# Designing a minibinder for a cytochrome b5 heme-binding domain

This site mixes aromatic and aliphatic side chains with charged groups and exposed loop backbone, so a binder must cover greasy surface without stranding polar atoms. The target is a cytochrome b5 heme-binding domain-containing protein from Wickerhamomyces, and the starting design is a helical minibinder of 63 residues.

Target sequence: MTEQETSHTTTDSSSNSNSKFTPKIPVKLNPPDFTTKFSKTELLQYNGKSPEVDYKRYIAIKNHIFDVTSNEQMYGDGKSYSVFCGYDCSRALGLSSLKKQDIVDKCGQFDDYTERQWKVLNDWYLFFEKRYNIVGVLQDDTK

Starting binder: MTEKEYLKQLFRIIKEIAENGGDDEEIIAAKMFIESAVQNSKKISKKDKKEILKALAKLAKAQ

All structures and outcomes here are computed rather than measured, so the effects on binding are predictions that no experiment has tested.

Each round makes replacements in the reference, the best design so far. Target residues are always marked as such; all others belong to the binder.

## The aromatic patch and neighboring loops

Q: In round 1, what does F33Y do in helix 2?

A: It is expected to reduce affinity. F33 rests against target Y81, S96, S97, L98 and W124. Tyrosine keeps these, reaches target F84 and adds hydrogen bonds to the loop backbone. Burying its hydroxyl may cost more than those bonds repay, and F33 stays.

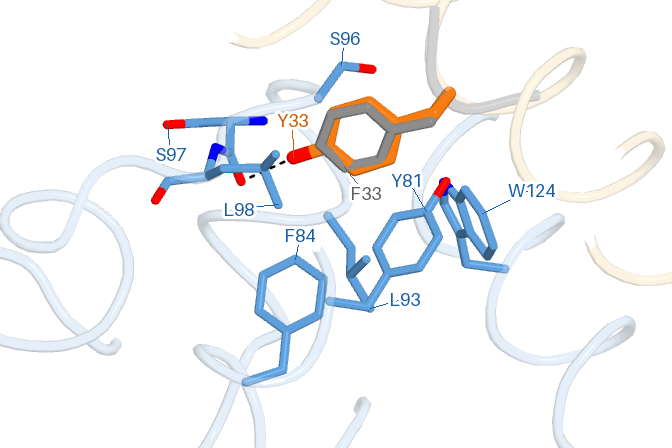
F33Y near target Y81, L98 and W124, with the old side chain gray, the new one orange and target residues blue. These views use one predicted model apiece and draw its polar contacts as dashes; the text follows the consensus of the predictions, so the two can differ.

Q: Round 2 tries E16Q in helix 1. Does the charge matter?

A: Predicted binding is essentially unchanged. Glutamine keeps the hydrogen bonds to target S80 and adds one to the target G78 backbone, but loses packing against target K79 and S80. Hydrogen bonding may matter more than charge here. The reference keeps E16.

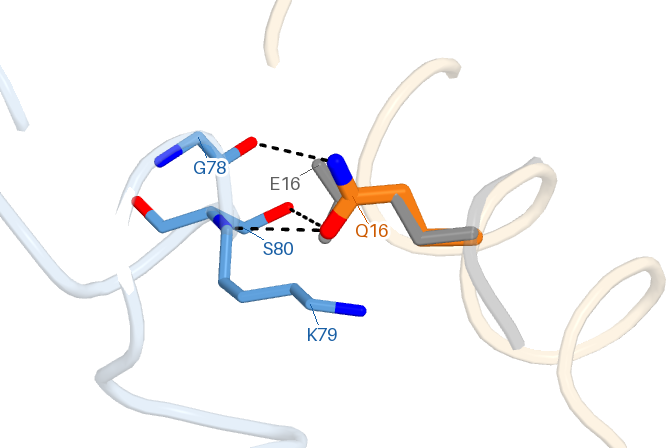
E16Q beside target G78, K79 and S80.

Q: How does E16M/N40S fare in round 3?

A: Predicted binding is greatly reduced, and no reliable complex emerges. Methionine cannot reproduce the hydrogen bonds from E16 to target S80, a plausible cause. N40 only grazed target G94, R116 and Q117, but its share is unknown. Neither replacement is kept.

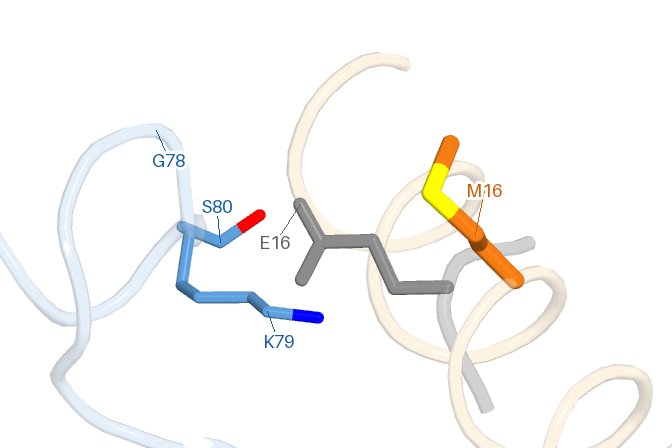
E16M near target G78, K79 and S80, with the variant laid onto the earlier pose.

Q: What follows from Y6F/A30L in round 4?

A: The pair is expected to reduce affinity sharply and is dropped. Phenylalanine lacks the hydroxyl that Y6 offers the target S96 backbone, while leucine adds bulk where A30 just brushes target Y81. With the binder's placement uncertain, either could be responsible.

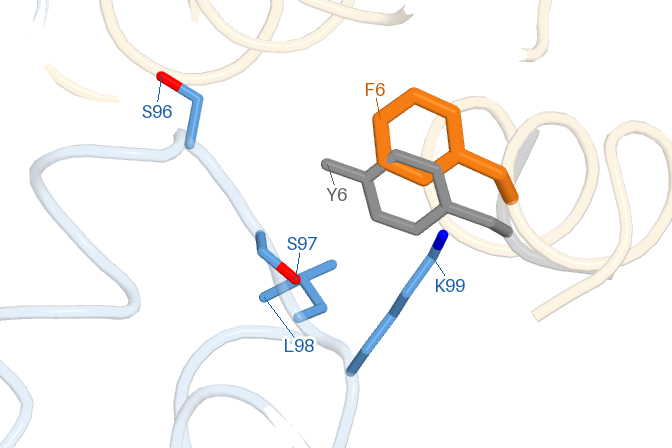
Y6F near target S96 through K99, with the variant laid onto the earlier pose.

Q: Round 5 makes E3Q/F33L. What happens?

A: Predicted binding stays about level, so the reference stands. Position 3 has no lasting target contact either way. Leucine retains target S96, L98 and W124 but loses target Y81 and S97, while D24 and E25 gain contacts with target R131. A smaller nonpolar group appears tolerable at 33, perhaps helped by those gains.

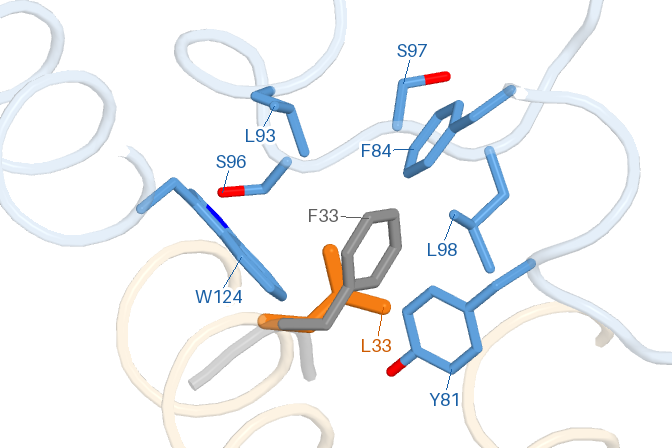
F33L among target Y81, S96, L98 and W124.

## Helix 1 and the start of helix 2

Q: What is the effect of Y6W/I13K in round 6?

A: Predicted binding is reduced, with no dependable pose, and both are discarded. Tryptophan removes the hydroxyl that bonded to the target S96 backbone. Lysine brings charge where I13 lay against target Y81 and L98, which may suit those hydrophobic neighbors poorly.

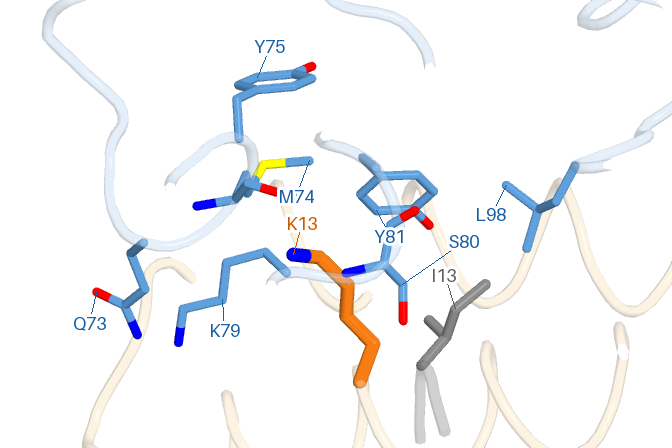
I13K near target Y81 and L98, with the variant laid onto the earlier pose.

Q: And M1I/A30P in round 7?

A: A large reduction in affinity is expected, so neither is retained. M1 touched target K99, and A30 skimmed target Y81. The variant cannot be placed reliably, but proline lacks a backbone NH and could disrupt helix 2.

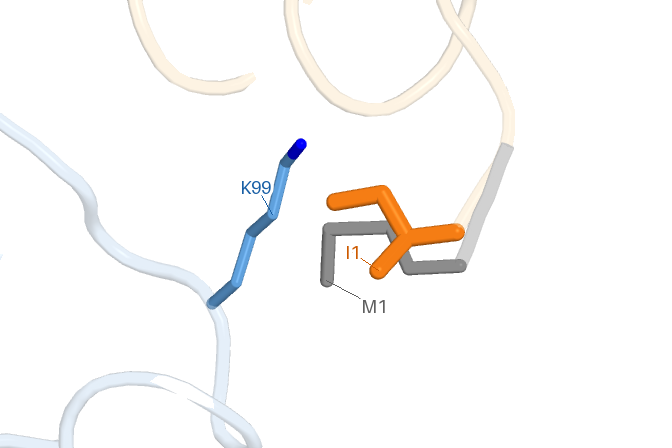
M1I beside target K99.

Q: Where does E16S/E26K lead in round 8?

A: Predicted binding is strongly reduced, and the pair is set aside without a trustworthy pose. Serine may be too short to reach target S80 as E16 does. Lysine reverses the charge of E26, which lay against target Q73 and M74 and hydrogen-bonded to the former. Their effects cannot be separated.

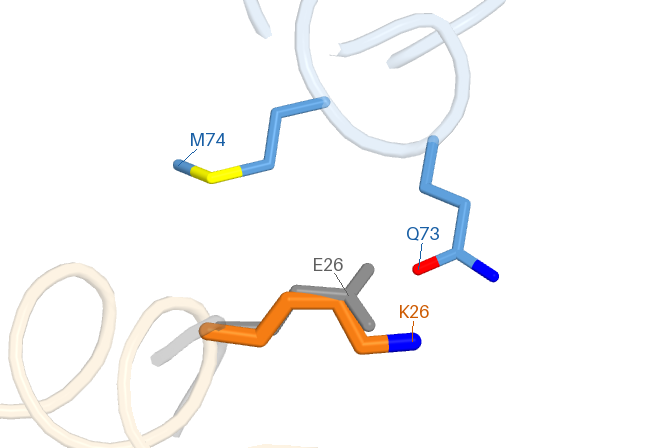
E26K beside target Q73 and M74.

Q: Round 9 tests E26M alone. What results?

A: It is expected to enhance affinity and enters the reference. Methionine gives up the hydrogen bond to target Q73 but still nestles against it and target M74. Next door, E25 gains a hydrogen bond to target N71 and packing with target M74 and F127. An uncharged, nonpolar chain probably suits this partly greasy spot.

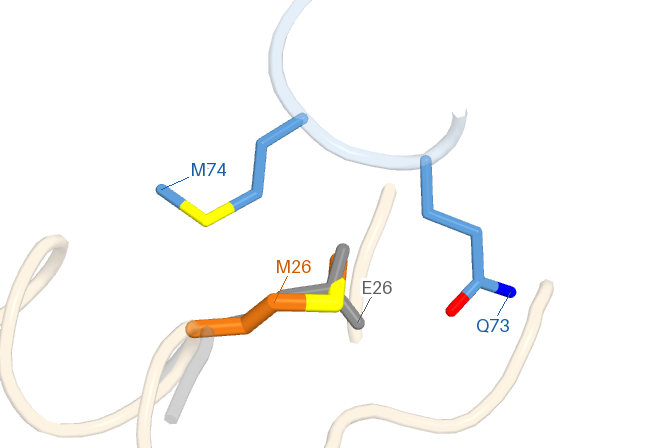
E26M beside target Q73 and M74.

## Along helix 2

Q: What does D24E/N40Q do in round 10?

A: Predicted binding is improved, and both are carried forward. Position 24 still leans on target K24. N40, which in the reference bonds to target R116, gives way to a glutamine that hydrogen-bonds to target Q117 and the target G94 backbone and touches target L95. N20 also gains contacts with target Q73. Longer reach may help, though neither replacement is tested alone.

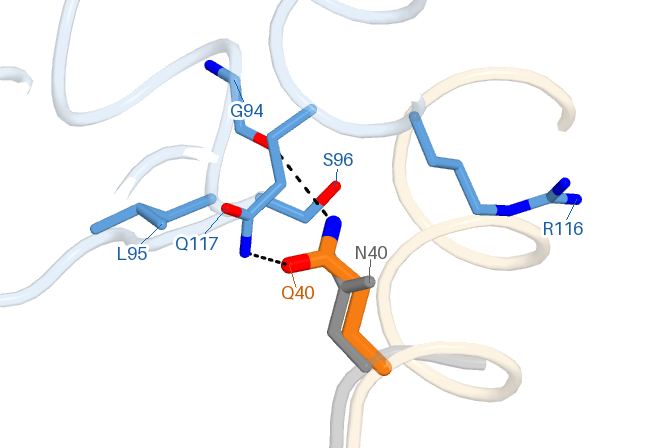
N40Q near target G94, L95, R116 and Q117.

Q: How does R12K/M32I compare in round 11?

A: The pair is expected to enhance affinity and joins the reference. Lysine preserves the hydrogen bond to the target G78 backbone, and isoleucine meets the same target F21, D123, W124 and F127 as methionine. I28 gains target F21, while Q40 loses target L95. Such similar contacts do not clearly explain the result.

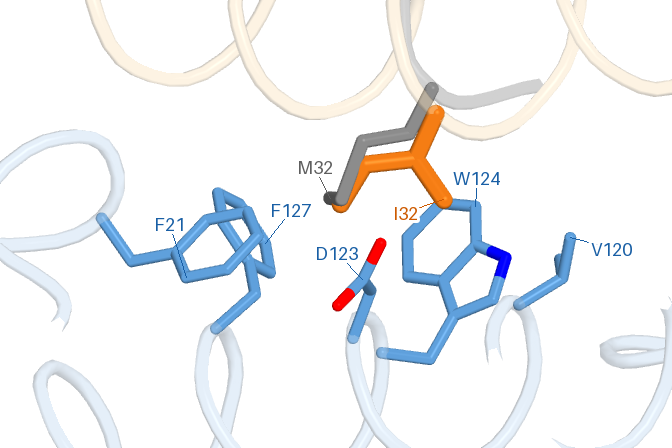
M32I against target F21, D123, W124 and F127.

Q: What comes of E25N/A29P in round 12?

A: Predicted binding is reduced, and the pair is not adopted. E25 bonded to target N71 and Y132 and lay along target M74, F127 and R131; the shorter asparagine only hydrogen-bonds to target R131. Proline keeps target W124 and F127 but trades target Y81 for target M74. Although E24 gains a salt bridge, M26, I32 and S36 lose contacts, possibly reflecting helix distortion.

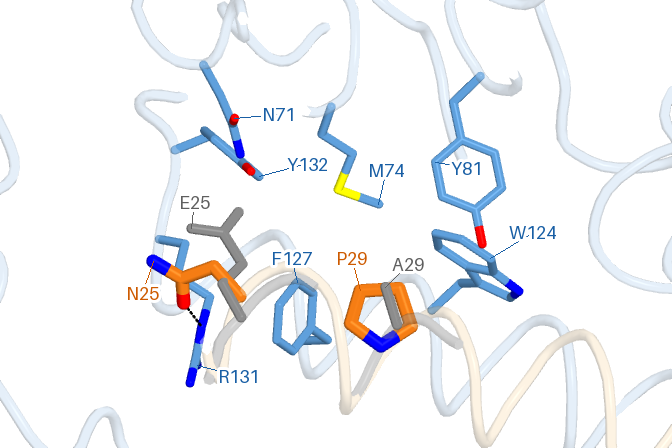
E25N/A29P near target N71, W124, F127, R131 and Y132.

Q: Round 13 introduces A30M/K61Q. With what effect?

A: Affinity is expected to be much reduced, and both are left behind. K61, in helix 3, had no persistent target contact, so suspicion falls on the larger side chain at 30, near target Y81. Without a credible pose, crowding remains an inference.

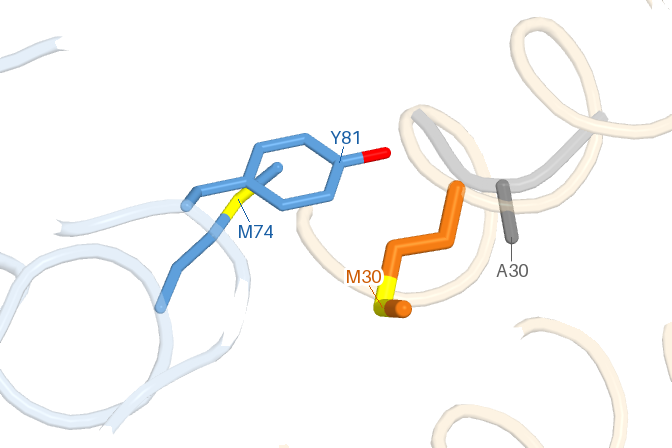
A30M near target M74 and Y81.

Q: What happens when round 14 combines E16Q/A30L?

A: Predicted binding is greatly reduced, so the reference holds. The binder sits differently: L30 meets target W124, where A30 had brushed target Y81, and Q16 lacks the hydrogen bonds to target S80. Since E16Q alone was neutral in an earlier reference, leucine is the likelier cause.

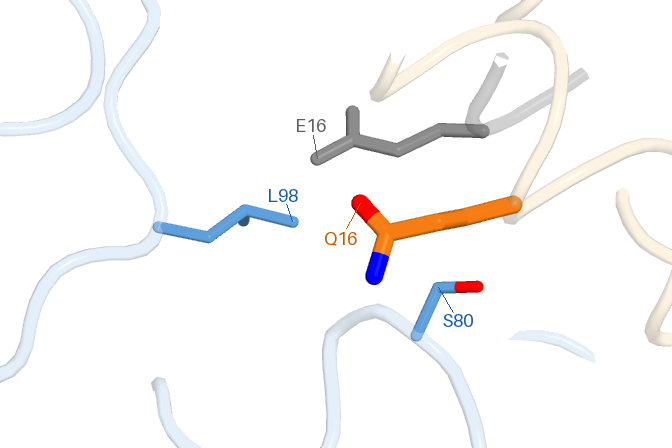
E16Q near target S80 and L98, with the old binder laid onto the new pose.

Q: How is binding affected by E24N/A29L in round 15?

A: The pair is expected to reduce affinity severely and is not kept. Asparagine removes the negative charge beside target K24. Leucine may overfill the space A29 occupies among target Y81, W124 and F127, though the model is too uncertain to show this.

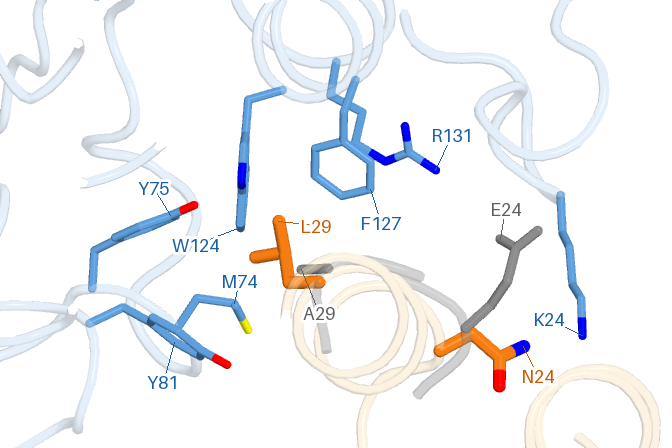
E24N/A29L near target K24, Y81, W124 and F127.

Q: What does round 16 show for I32Y/Q40V?

A: Predicted binding is much reduced, leaving the reference intact. Tyrosine contacts target V120 and W124 but loses target F21, D123 and F127, perhaps because its ring fits poorly. Valine cannot make the hydrogen bond to target Q117 and loses steady contact. Y6, E25 and M26 also lose interactions, despite some new contacts elsewhere.

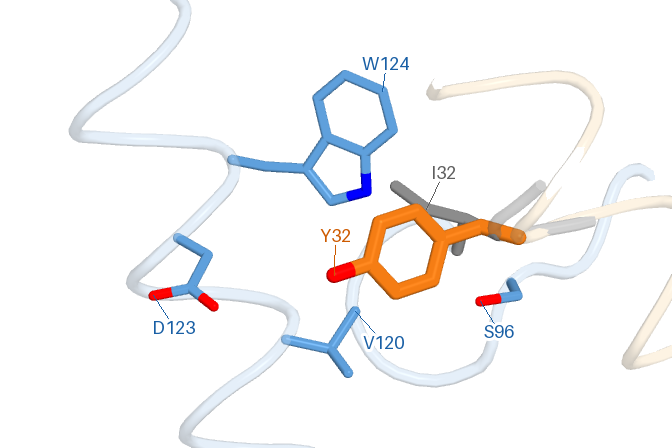
I32Y near target V120, D123 and W124, with the old binder laid onto the new pose.

Q: In round 17, what does K12I/E25L do?

A: It is expected to reduce affinity greatly and is dropped, with no convincing complex. These nonpolar side chains cannot replace the hydrogen bonds from K12 to the target G78 backbone or from E25 to target N71 and Y132. Either loss could matter.

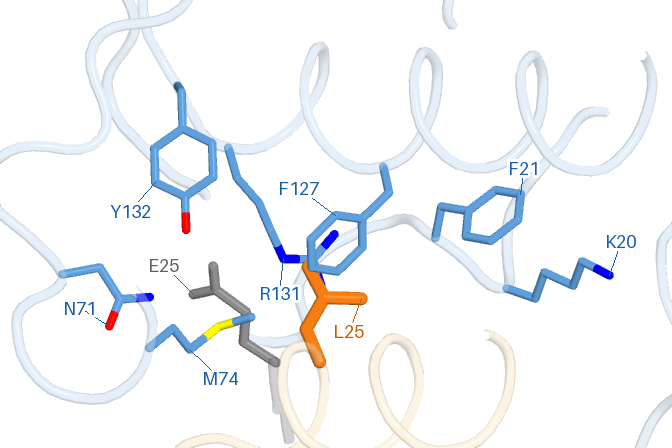
E25L near target N71, F127, R131 and Y132, with the variant laid onto the earlier pose.

## What the target wants

The best design, from round 11, carries R12K/D24E/E26M/M32I/N40Q. Its predicted binding is greatly improved over the start, and its interface is modeled with confidence.

Final binder: MTEKEYLKQLFKIIKEIAENGGDEEMIIAAKIFIESAVQQSKKISKKDKKEILKALAKLAKAQ

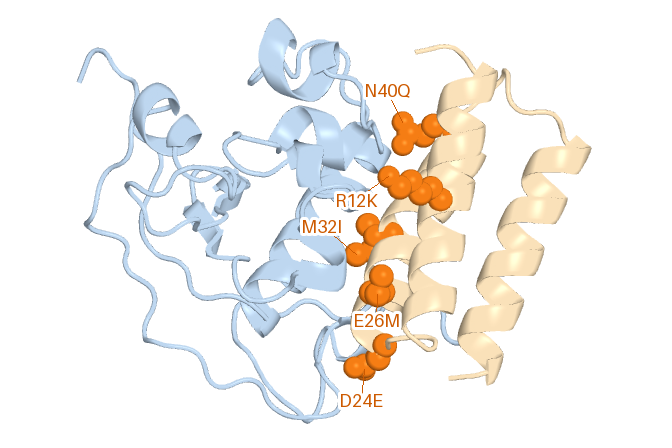
The final complex, with the target pale blue, the binder pale orange and side chains that differ from the start as orange spheres.

The predictions favor a nonpolar center on helix 2, with I28, A29, I32 and F33 covering target F21, Y81, L98, W124 and F127, and M26 beside target Q73 and M74. On helix 1, I13 adds contact with target Y81.

Around that center, they favor polar side chains with enough reach: Y6 to the target S96 backbone, K12 to the target G78 backbone, glutamate or glutamine at 16 to target S80, E25 to target N71 and Y132, and Q40 to target Q117.

The models argue against tyrosine at 33 and, less directly, against bulk or proline at 29 and 30, tyrosine at 32, lysine at 13 or 26, and removing those polar groups. These latter cautions come from paired replacements, so each position's role remains an inference.